The target is glycine cleavage system protein H from a Gammaproteobacteria bacterium: MPDRHSWLPSDRVYDSESYLWVKSEPDTEYLQVGIGSPAVESLGELAYLTLAEPGSQVVRGQSVGSMEAAKMTGDIVSPVSGTIVNRNESALENPRMVSTDPYGAGWLLAIEPLSWTTESSQLHDSDSLFELLPVDLRGQHNDA

The starting design is a 78-residue minibinder: SENETLEELEEKFDELMERLRRVKTPKAQATYEFVATVWENFLETASPEGYRETAIKELRKLIRVIRRQLEAEAEAAQ

Computed backbone of the complex, before any changes:
Amino acid sequence: MPDRHSWLPSDRVYDSESYLWVKSEPDTEYLQVGIGSPAVESLGELAYLTLAEPGSQVVRGQSVGSMEAAKMTGDIVSPVSGTIVNRNESALENPRMVSTDPYGAGWLLAIEPLSWTTESSQLHDSDSLFELLPVDLRGQHNDA
Amino acid sequence: SENETLEELEEKFDELMERLRRVKTPKAQATYEFVATVWENFLETASPEGYRETAIKELRKLIRVIRRQLEAEAEAAQ
Repeated sequence: MPDRHSWLPSDRVYDSESYLWVKSEPDTEYLQVGIGSPAVESLGELAYLTLAEPGSQVVRGQSVGSMEAAKMTGDIVSPVSGTIVNRNESALENPRMVSTDPYGAGWLLAIEPLSWTTESSQLHDSDSLFELLPVDLRGQHNDA
Repeated sequence: SENETLEELEEKFDELMERLRRVKTPKAQATYEFVATVWENFLETASPEGYRETAIKELRKLIRVIRRQLEAEAEAAQ
């Protein structure tokens, strides 16, 4: 089991319903978006991935893609409003990388945000998200 | 532009949204609905604390989106 800090890195924020993460890109105003480990564990290994095209205008709460994995399928629901400026074409060609490196090479979208000041208040840092998780999940990743 | 009041930006926003609404292309209509939705969500969730500063920043970004689309429509119409 990865420890808590590897499981939920502290350098980004998280949506508590989808477990997607949002991280500022260095030297840009863009936000990177990806899937967090709690969601990877629930879905299993990804077999198929779709993502909206760059240039798409998206609203927080809108579906921007879909995932199909061994255990289930699910929509990718954007945690932020803005314009998609890039998507991970490597992940589209090899969805397993999202499952194996969800916080690094497995990123999904880059978004130029419109409402980040207000929307970021709806997201959680690592510690806050951990406290919201179901008790059985917290027990598997708790630091001793 | 940095001296514009919130009320001046709201009036400018309303004028530009009306201009965008009158352009009947699919892209202009899609941008109109996107901007309207983003602004409505802002109004529903914005904190009273610091509202004026936050609203000014939001409107400037939305106005830029509208203007970019209006410019693209004008170029396509030539």

The site on the target combines strand residues Gln57, Val58 and Gly82, loop residues Val59, Leu114 and Ser115, and a helix bearing Thr117 and Thr118. From the binder's second helix, Phe34 lies against Gln57, Val58, Val59, Gly82 and Leu114, and Thr37 rests on Val59. From its third helix, Thr54 meets Thr117, Glu58 hydrogen-bonds to Ser115, and Lys61 and Val65 lean on Leu114.

All structures and outcomes here come from computation, not from measurement. Each step modifies the incumbent, the best design so far.

## Step 1

Checked in silico, replacing the binder's phenylalanine 34 with methionine, together with lysine 61 to alanine and valine 65 to methionine, looks like a large downgrade. All three original side chains contact the target's Leu114, and the variant cannot be placed reliably. Disturbed packing around that leucine is a plausible cause.

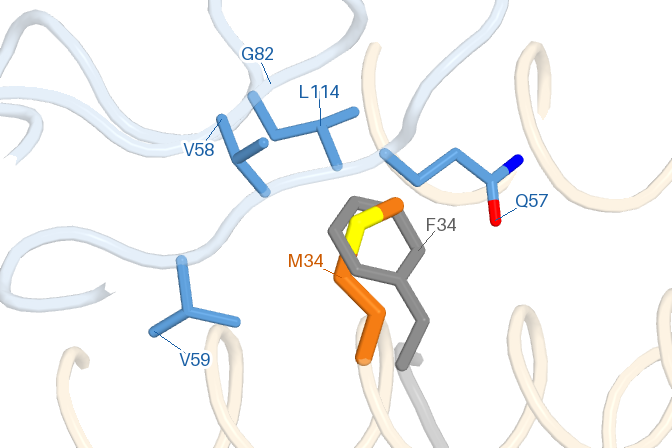
Phenylalanine 34 to methionine, with the old side chain gray, the new one orange, and target residues Gln57, Val58, Val59, Gly82 and Leu114 blue. These views use one predicted model apiece and draw its polar contacts as dashes; some don't hold up in repeat predictions, and the text doesn't count them.

## Step 2

With phenylalanine 34 to methionine alone, the binder is predicted to bind far less tightly. The ring spans both strand and loop residues of the target, while methionine yields no dependable pose. A flexible hydrophobic chain apparently cannot stand in for a flat, rigid one.

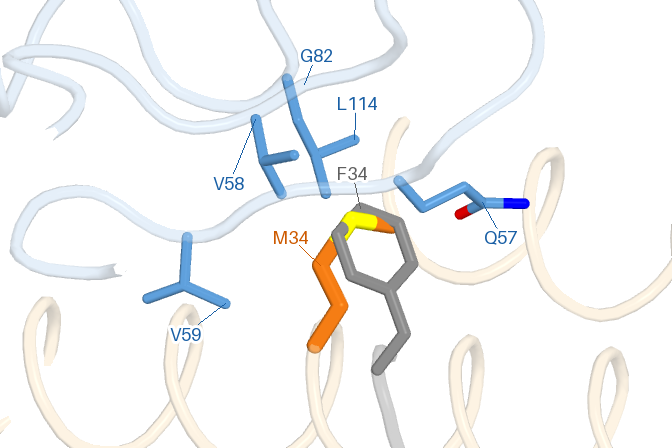
Phenylalanine 34 to methionine beside the target's Val59, Gly82 and Leu114.

## Step 3

Following threonine 31 to leucine, phenylalanine 34 to methionine and glutamate 58 to glutamine, predicted binding is much weaker. In the incumbent, Thr31 grazes the target's Gln57 and Glu58 bonds to its Ser115; the new contacts are uncertain. Met34 could explain the loss by itself, so little is learned about its companions.

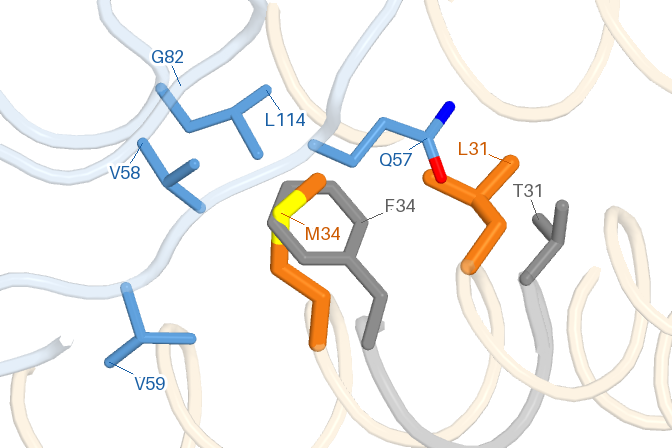
Phenylalanine 34 to methionine and threonine 31 to leucine near the target's Gln57, Val59 and Leu114.

## Step 4

For valine 65 to methionine alone, the computed verdict is strongly unfavorable. The binder's compact valine sits against the target's Leu114, and the variant has no trustworthy placement. The longer side chain may fit poorly among its present neighbors.

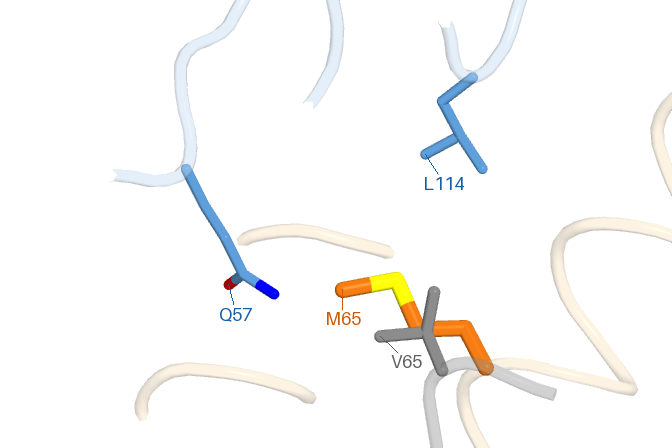
Valine 65 to methionine with the target's Gln57 and Leu114.

## Step 5

Once threonine 31 to leucine, phenylalanine 34 to methionine and threonine 37 to isoleucine are combined, binding is expected to decrease. The drop is plain, though milder than with Met34 alone. Added hydrophobic surface near the target's Gln57 and Val59 might compensate in part, but the pose is too uncertain to confirm this.

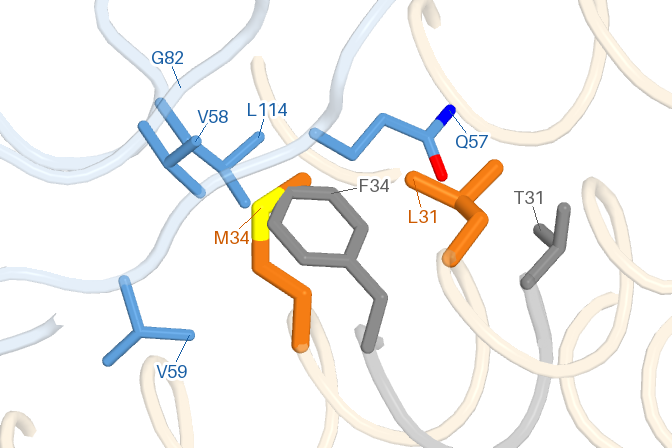
Phenylalanine 34 to methionine and threonine 31 to leucine alongside the target's Gln57, Val58 and Val59.

## Step 6

Checked computationally, phenylalanine 34 to leucine, threonine 54 to serine and lysine 61 to arginine amount to a severe downgrade. The original residues reach from the target's Val59 across Leu114 to Thr117. Each replacement keeps its broad chemical character, yet no convincing complex emerges, which suggests that shape matters too.

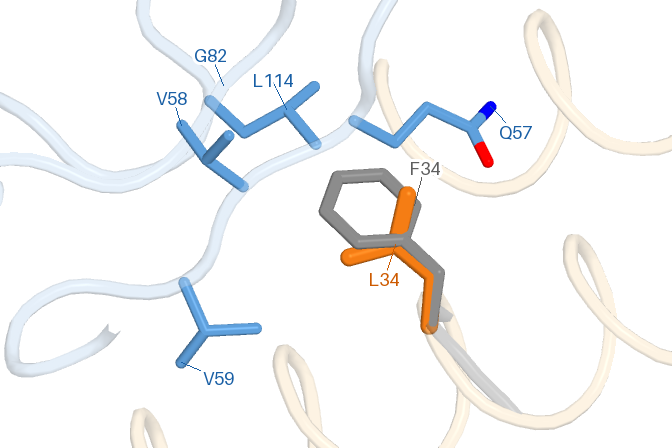
Phenylalanine 34 to leucine, laid onto the earlier design's pose, with the target's Val59, Gly82 and Leu114.

## Step 7

With valine 65 to alanine, the modelled binder appears to hold the target far less tightly. Alanine lacks the two methyl groups that valine offers the target's Leu114, and the binding mode becomes unclear. In this background, shortening the side chain seems no better tolerated than lengthening it.

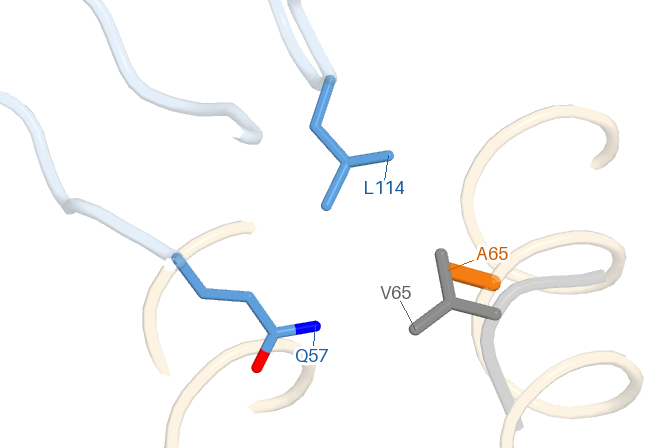
Valine 65 to alanine near the target's Gln57 and Leu114.

## Step 8

Following phenylalanine 34 to tryptophan, lysine 61 to tyrosine and valine 65 to glutamate, much weaker binding is predicted. Two bulkier rings and a carboxylate replace three partners of the target's Leu114. Crowding or a buried charge could be responsible, but there is no reliable pose to distinguish them.

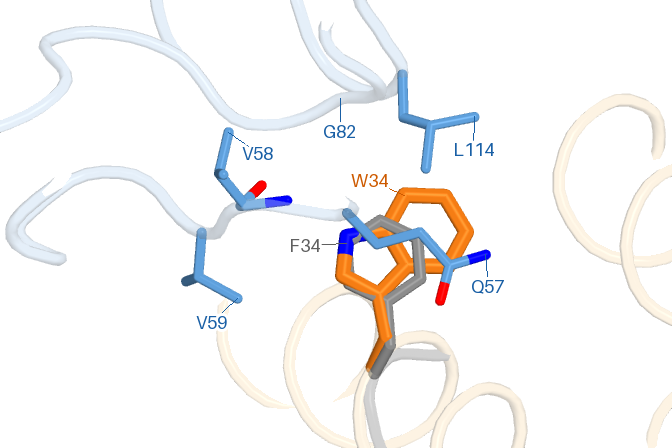
Phenylalanine 34 to tryptophan, superimposed on the earlier pose, with the target's Gln57, Val59 and Leu114.

## Step 9

For phenylalanine 34 to leucine alone, the predicted verdict is strongly unfavorable. The ring's broad contact gives way to an unresolved interface, so this replacement could account for step 6. Leucine, like methionine, is hydrophobic, which points to a need for the ring's shape.

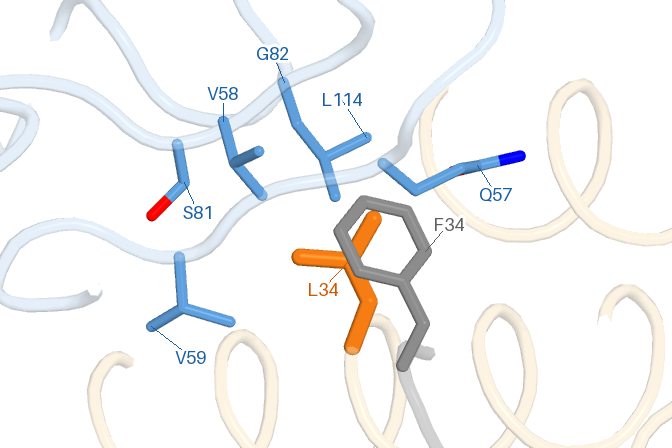
Phenylalanine 34 to leucine among the target's Val59, Ser81, Gly82 and Leu114.

## Step 10

Once phenylalanine 34 to isoleucine, phenylalanine 42 to glutamate and glutamate 58 to lysine are introduced, binding is expected to fall sharply. The variant loses the central ring, puts a charge where Phe42 brushes the target's Thr118, and reverses the charge beside its Ser115. No credible pose results, and these effects cannot be separated.

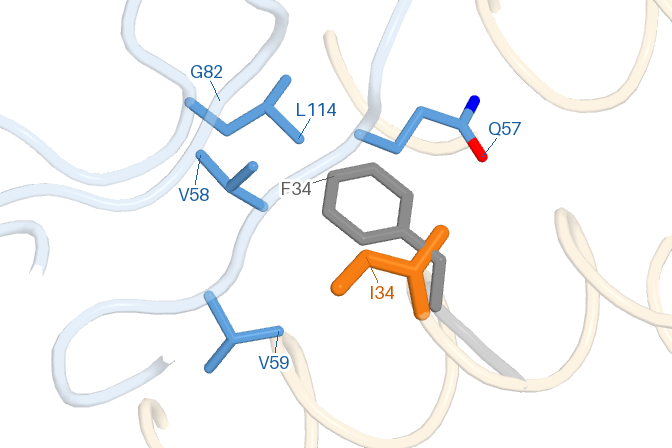
Phenylalanine 34 to isoleucine, placed on the earlier pose, with the target's Val59, Gly82 and Leu114.

## Step 11

Assessed in silico, phenylalanine 34 to isoleucine, threonine 54 to histidine and leucine 62 to isoleucine look like a major downgrade. The incumbent's Thr54 rests on the target's Thr117, and its Leu62 only skims Leu114. The new contacts are undetermined, but loss of the ring is again a likely contributor.

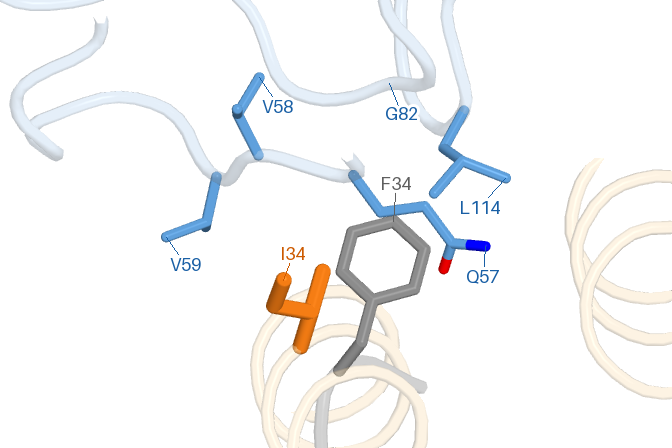
Phenylalanine 34 to isoleucine beside the target's Gln57, Val59 and Leu114.

## Step 12

With asparagine 3 to glycine, the binder is predicted to bind about as tightly as before. This position lies in a loop near the binder's amino terminus, where neither residue makes lasting contact with the target. The replacement is not kept.

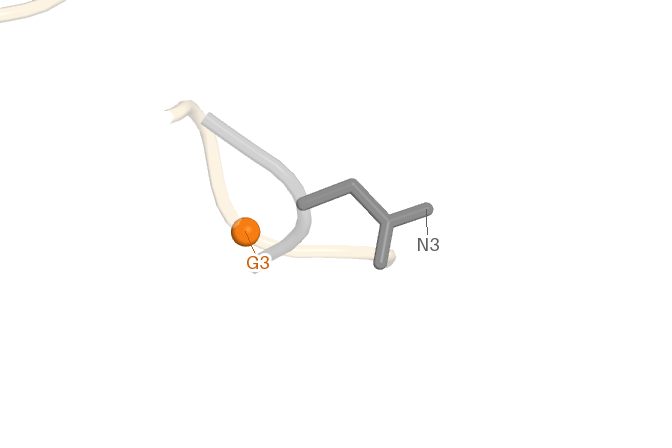
Asparagine 3 to glycine, with no target residue close enough to be drawn.

## Step 13

Following valine 65 to asparagine, computed binding weakens greatly, and the starting design remains the incumbent. A polar amide is presumably a poor partner for the target's Leu114, although the variant cannot be positioned with confidence. Together with the alanine and methionine results, this suggests that both size and hydrophobicity matter here in the starting design.

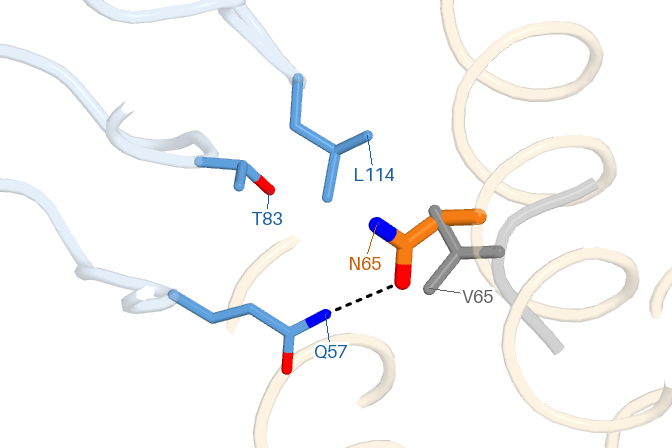
Valine 65 to asparagine with the target's Gln57, Thr83 and Leu114.

## Step 14

Once glutamate 58 to glutamine, leucine 62 to alanine and valine 65 to methionine are combined, binding is expected to increase, and the variant becomes the incumbent. Gln58 keeps the hydrogen bond to the target's Ser115 and adds one to the backbone of Leu114, plausibly because an amide can donate where a carboxylate only accepts. Ala62, like the leucine before it, just grazes Leu114. Met65 gives up valine's packing there and lightly touches the target's Gln57 and Thr83.

Elsewhere, binder Thr31 gains a hydrogen bond to target Gln57, binder Val38 settles against target Ser81, and binder Arg68 forms a salt bridge with target Glu112. Since Met65 alone is strongly unfavorable, context evidently matters. The smaller Ala62 may make room for a shifted fit, but no single replacement can be credited.

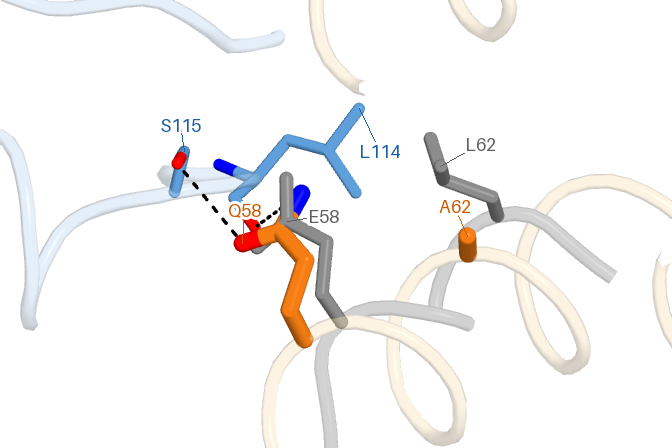
Glutamate 58 to glutamine and leucine 62 to alanine beside the target's Leu114 and Ser115.

## Step 15

For threonine 54 to glycine, the computed verdict is favorable, and the replacement is carried forward. Packing against the target's Thr117 dwindles to a slight touch, while binder Gln58 now packs against target Leu114 and the Arg68 salt bridge disappears. Glycine usually destabilizes a helix, but removing the branched side chain may let this one sit better on the target.

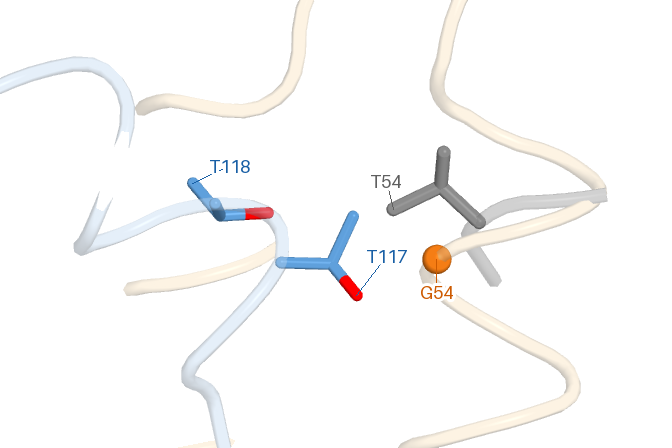
Threonine 54 to glycine near the target's Thr117 and Thr118.

## Step 16

Checked in silico, threonine 31 to leucine, valine 35 to isoleucine and isoleucine 66 to methionine look like an upgrade, and all three enter the incumbent. Leu31 loses threonine's hydrogen bond to the target's Gln57 and only brushes that residue. Binder positions 35 and 66, on the second and third helices, make no persistent target contact before or after. The contacts do not explain the gain.

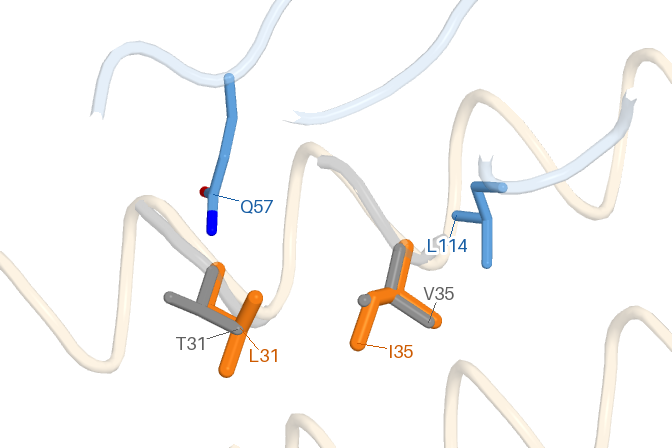
Threonine 31 to leucine and valine 35 to isoleucine with the target's Gln57 and Leu114.

## Step 17

With glycine 54 to serine, predicted binding stays about level, so the incumbent keeps glycine. Serine restores packing against the target's Thr117 without evident benefit or cost. The gain in step 15 therefore seems to come from removing threonine's branching rather than from breaking that contact.

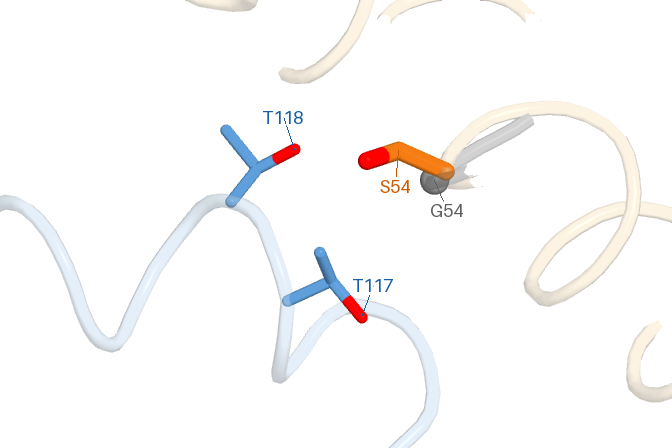
Glycine 54 to serine beside the target's Thr117 and Thr118.

## The resulting design

The best design comes from step 16, carries the replacements of steps 14 to 16, and is predicted to bind far better than the start: SENETLEELEEKFDELMERLRRVKTPKAQALYEFIATVWENFLETASPEGYREGAIKQLRKAIRMMRRQLEAEAEAAQ

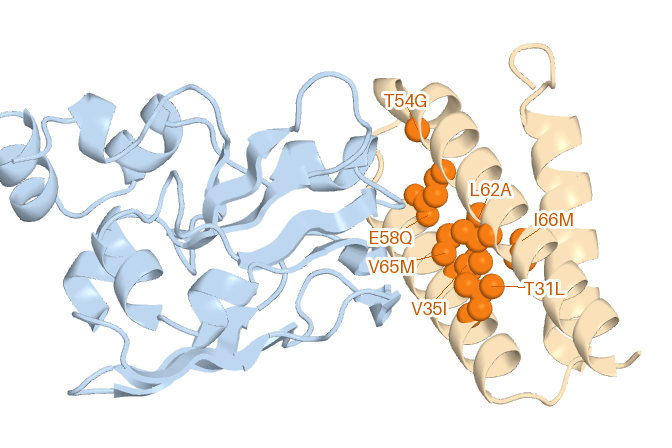
The final complex, with the target pale blue, the binder pale orange, and side chains that differ from the start as orange spheres.

Two binder helices carry this confidently modelled interface. On the second, the predictions favor phenylalanine at position 34, spread over the target's Gln57, Val58, Val59, Gly82 and Leu114. It is supported by Thr37 on target Val59, Val38 on target Ser81 and Leu114, and Phe42 on target Thr118, although none of these three is varied alone.

On the third helix, the favored design uses long polar side chains that both pack and bond. Gln58 lies against the target's Leu114 and Ser115 and hydrogen-bonds to the latter. Lys61 rests on target Leu114, hydrogen-bonds to the backbone of Pro113 and forms a salt bridge with Glu29. At binder position 54, the predictions prefer a small, unbranched residue, either glycine or serine.

The predictions disfavor every tested variant that lacks Phe34, and every isolated replacement tried for Val65. Methionine at position 65 appears in an improved design only alongside Gln58 and Ala62, so these three are best treated as a set.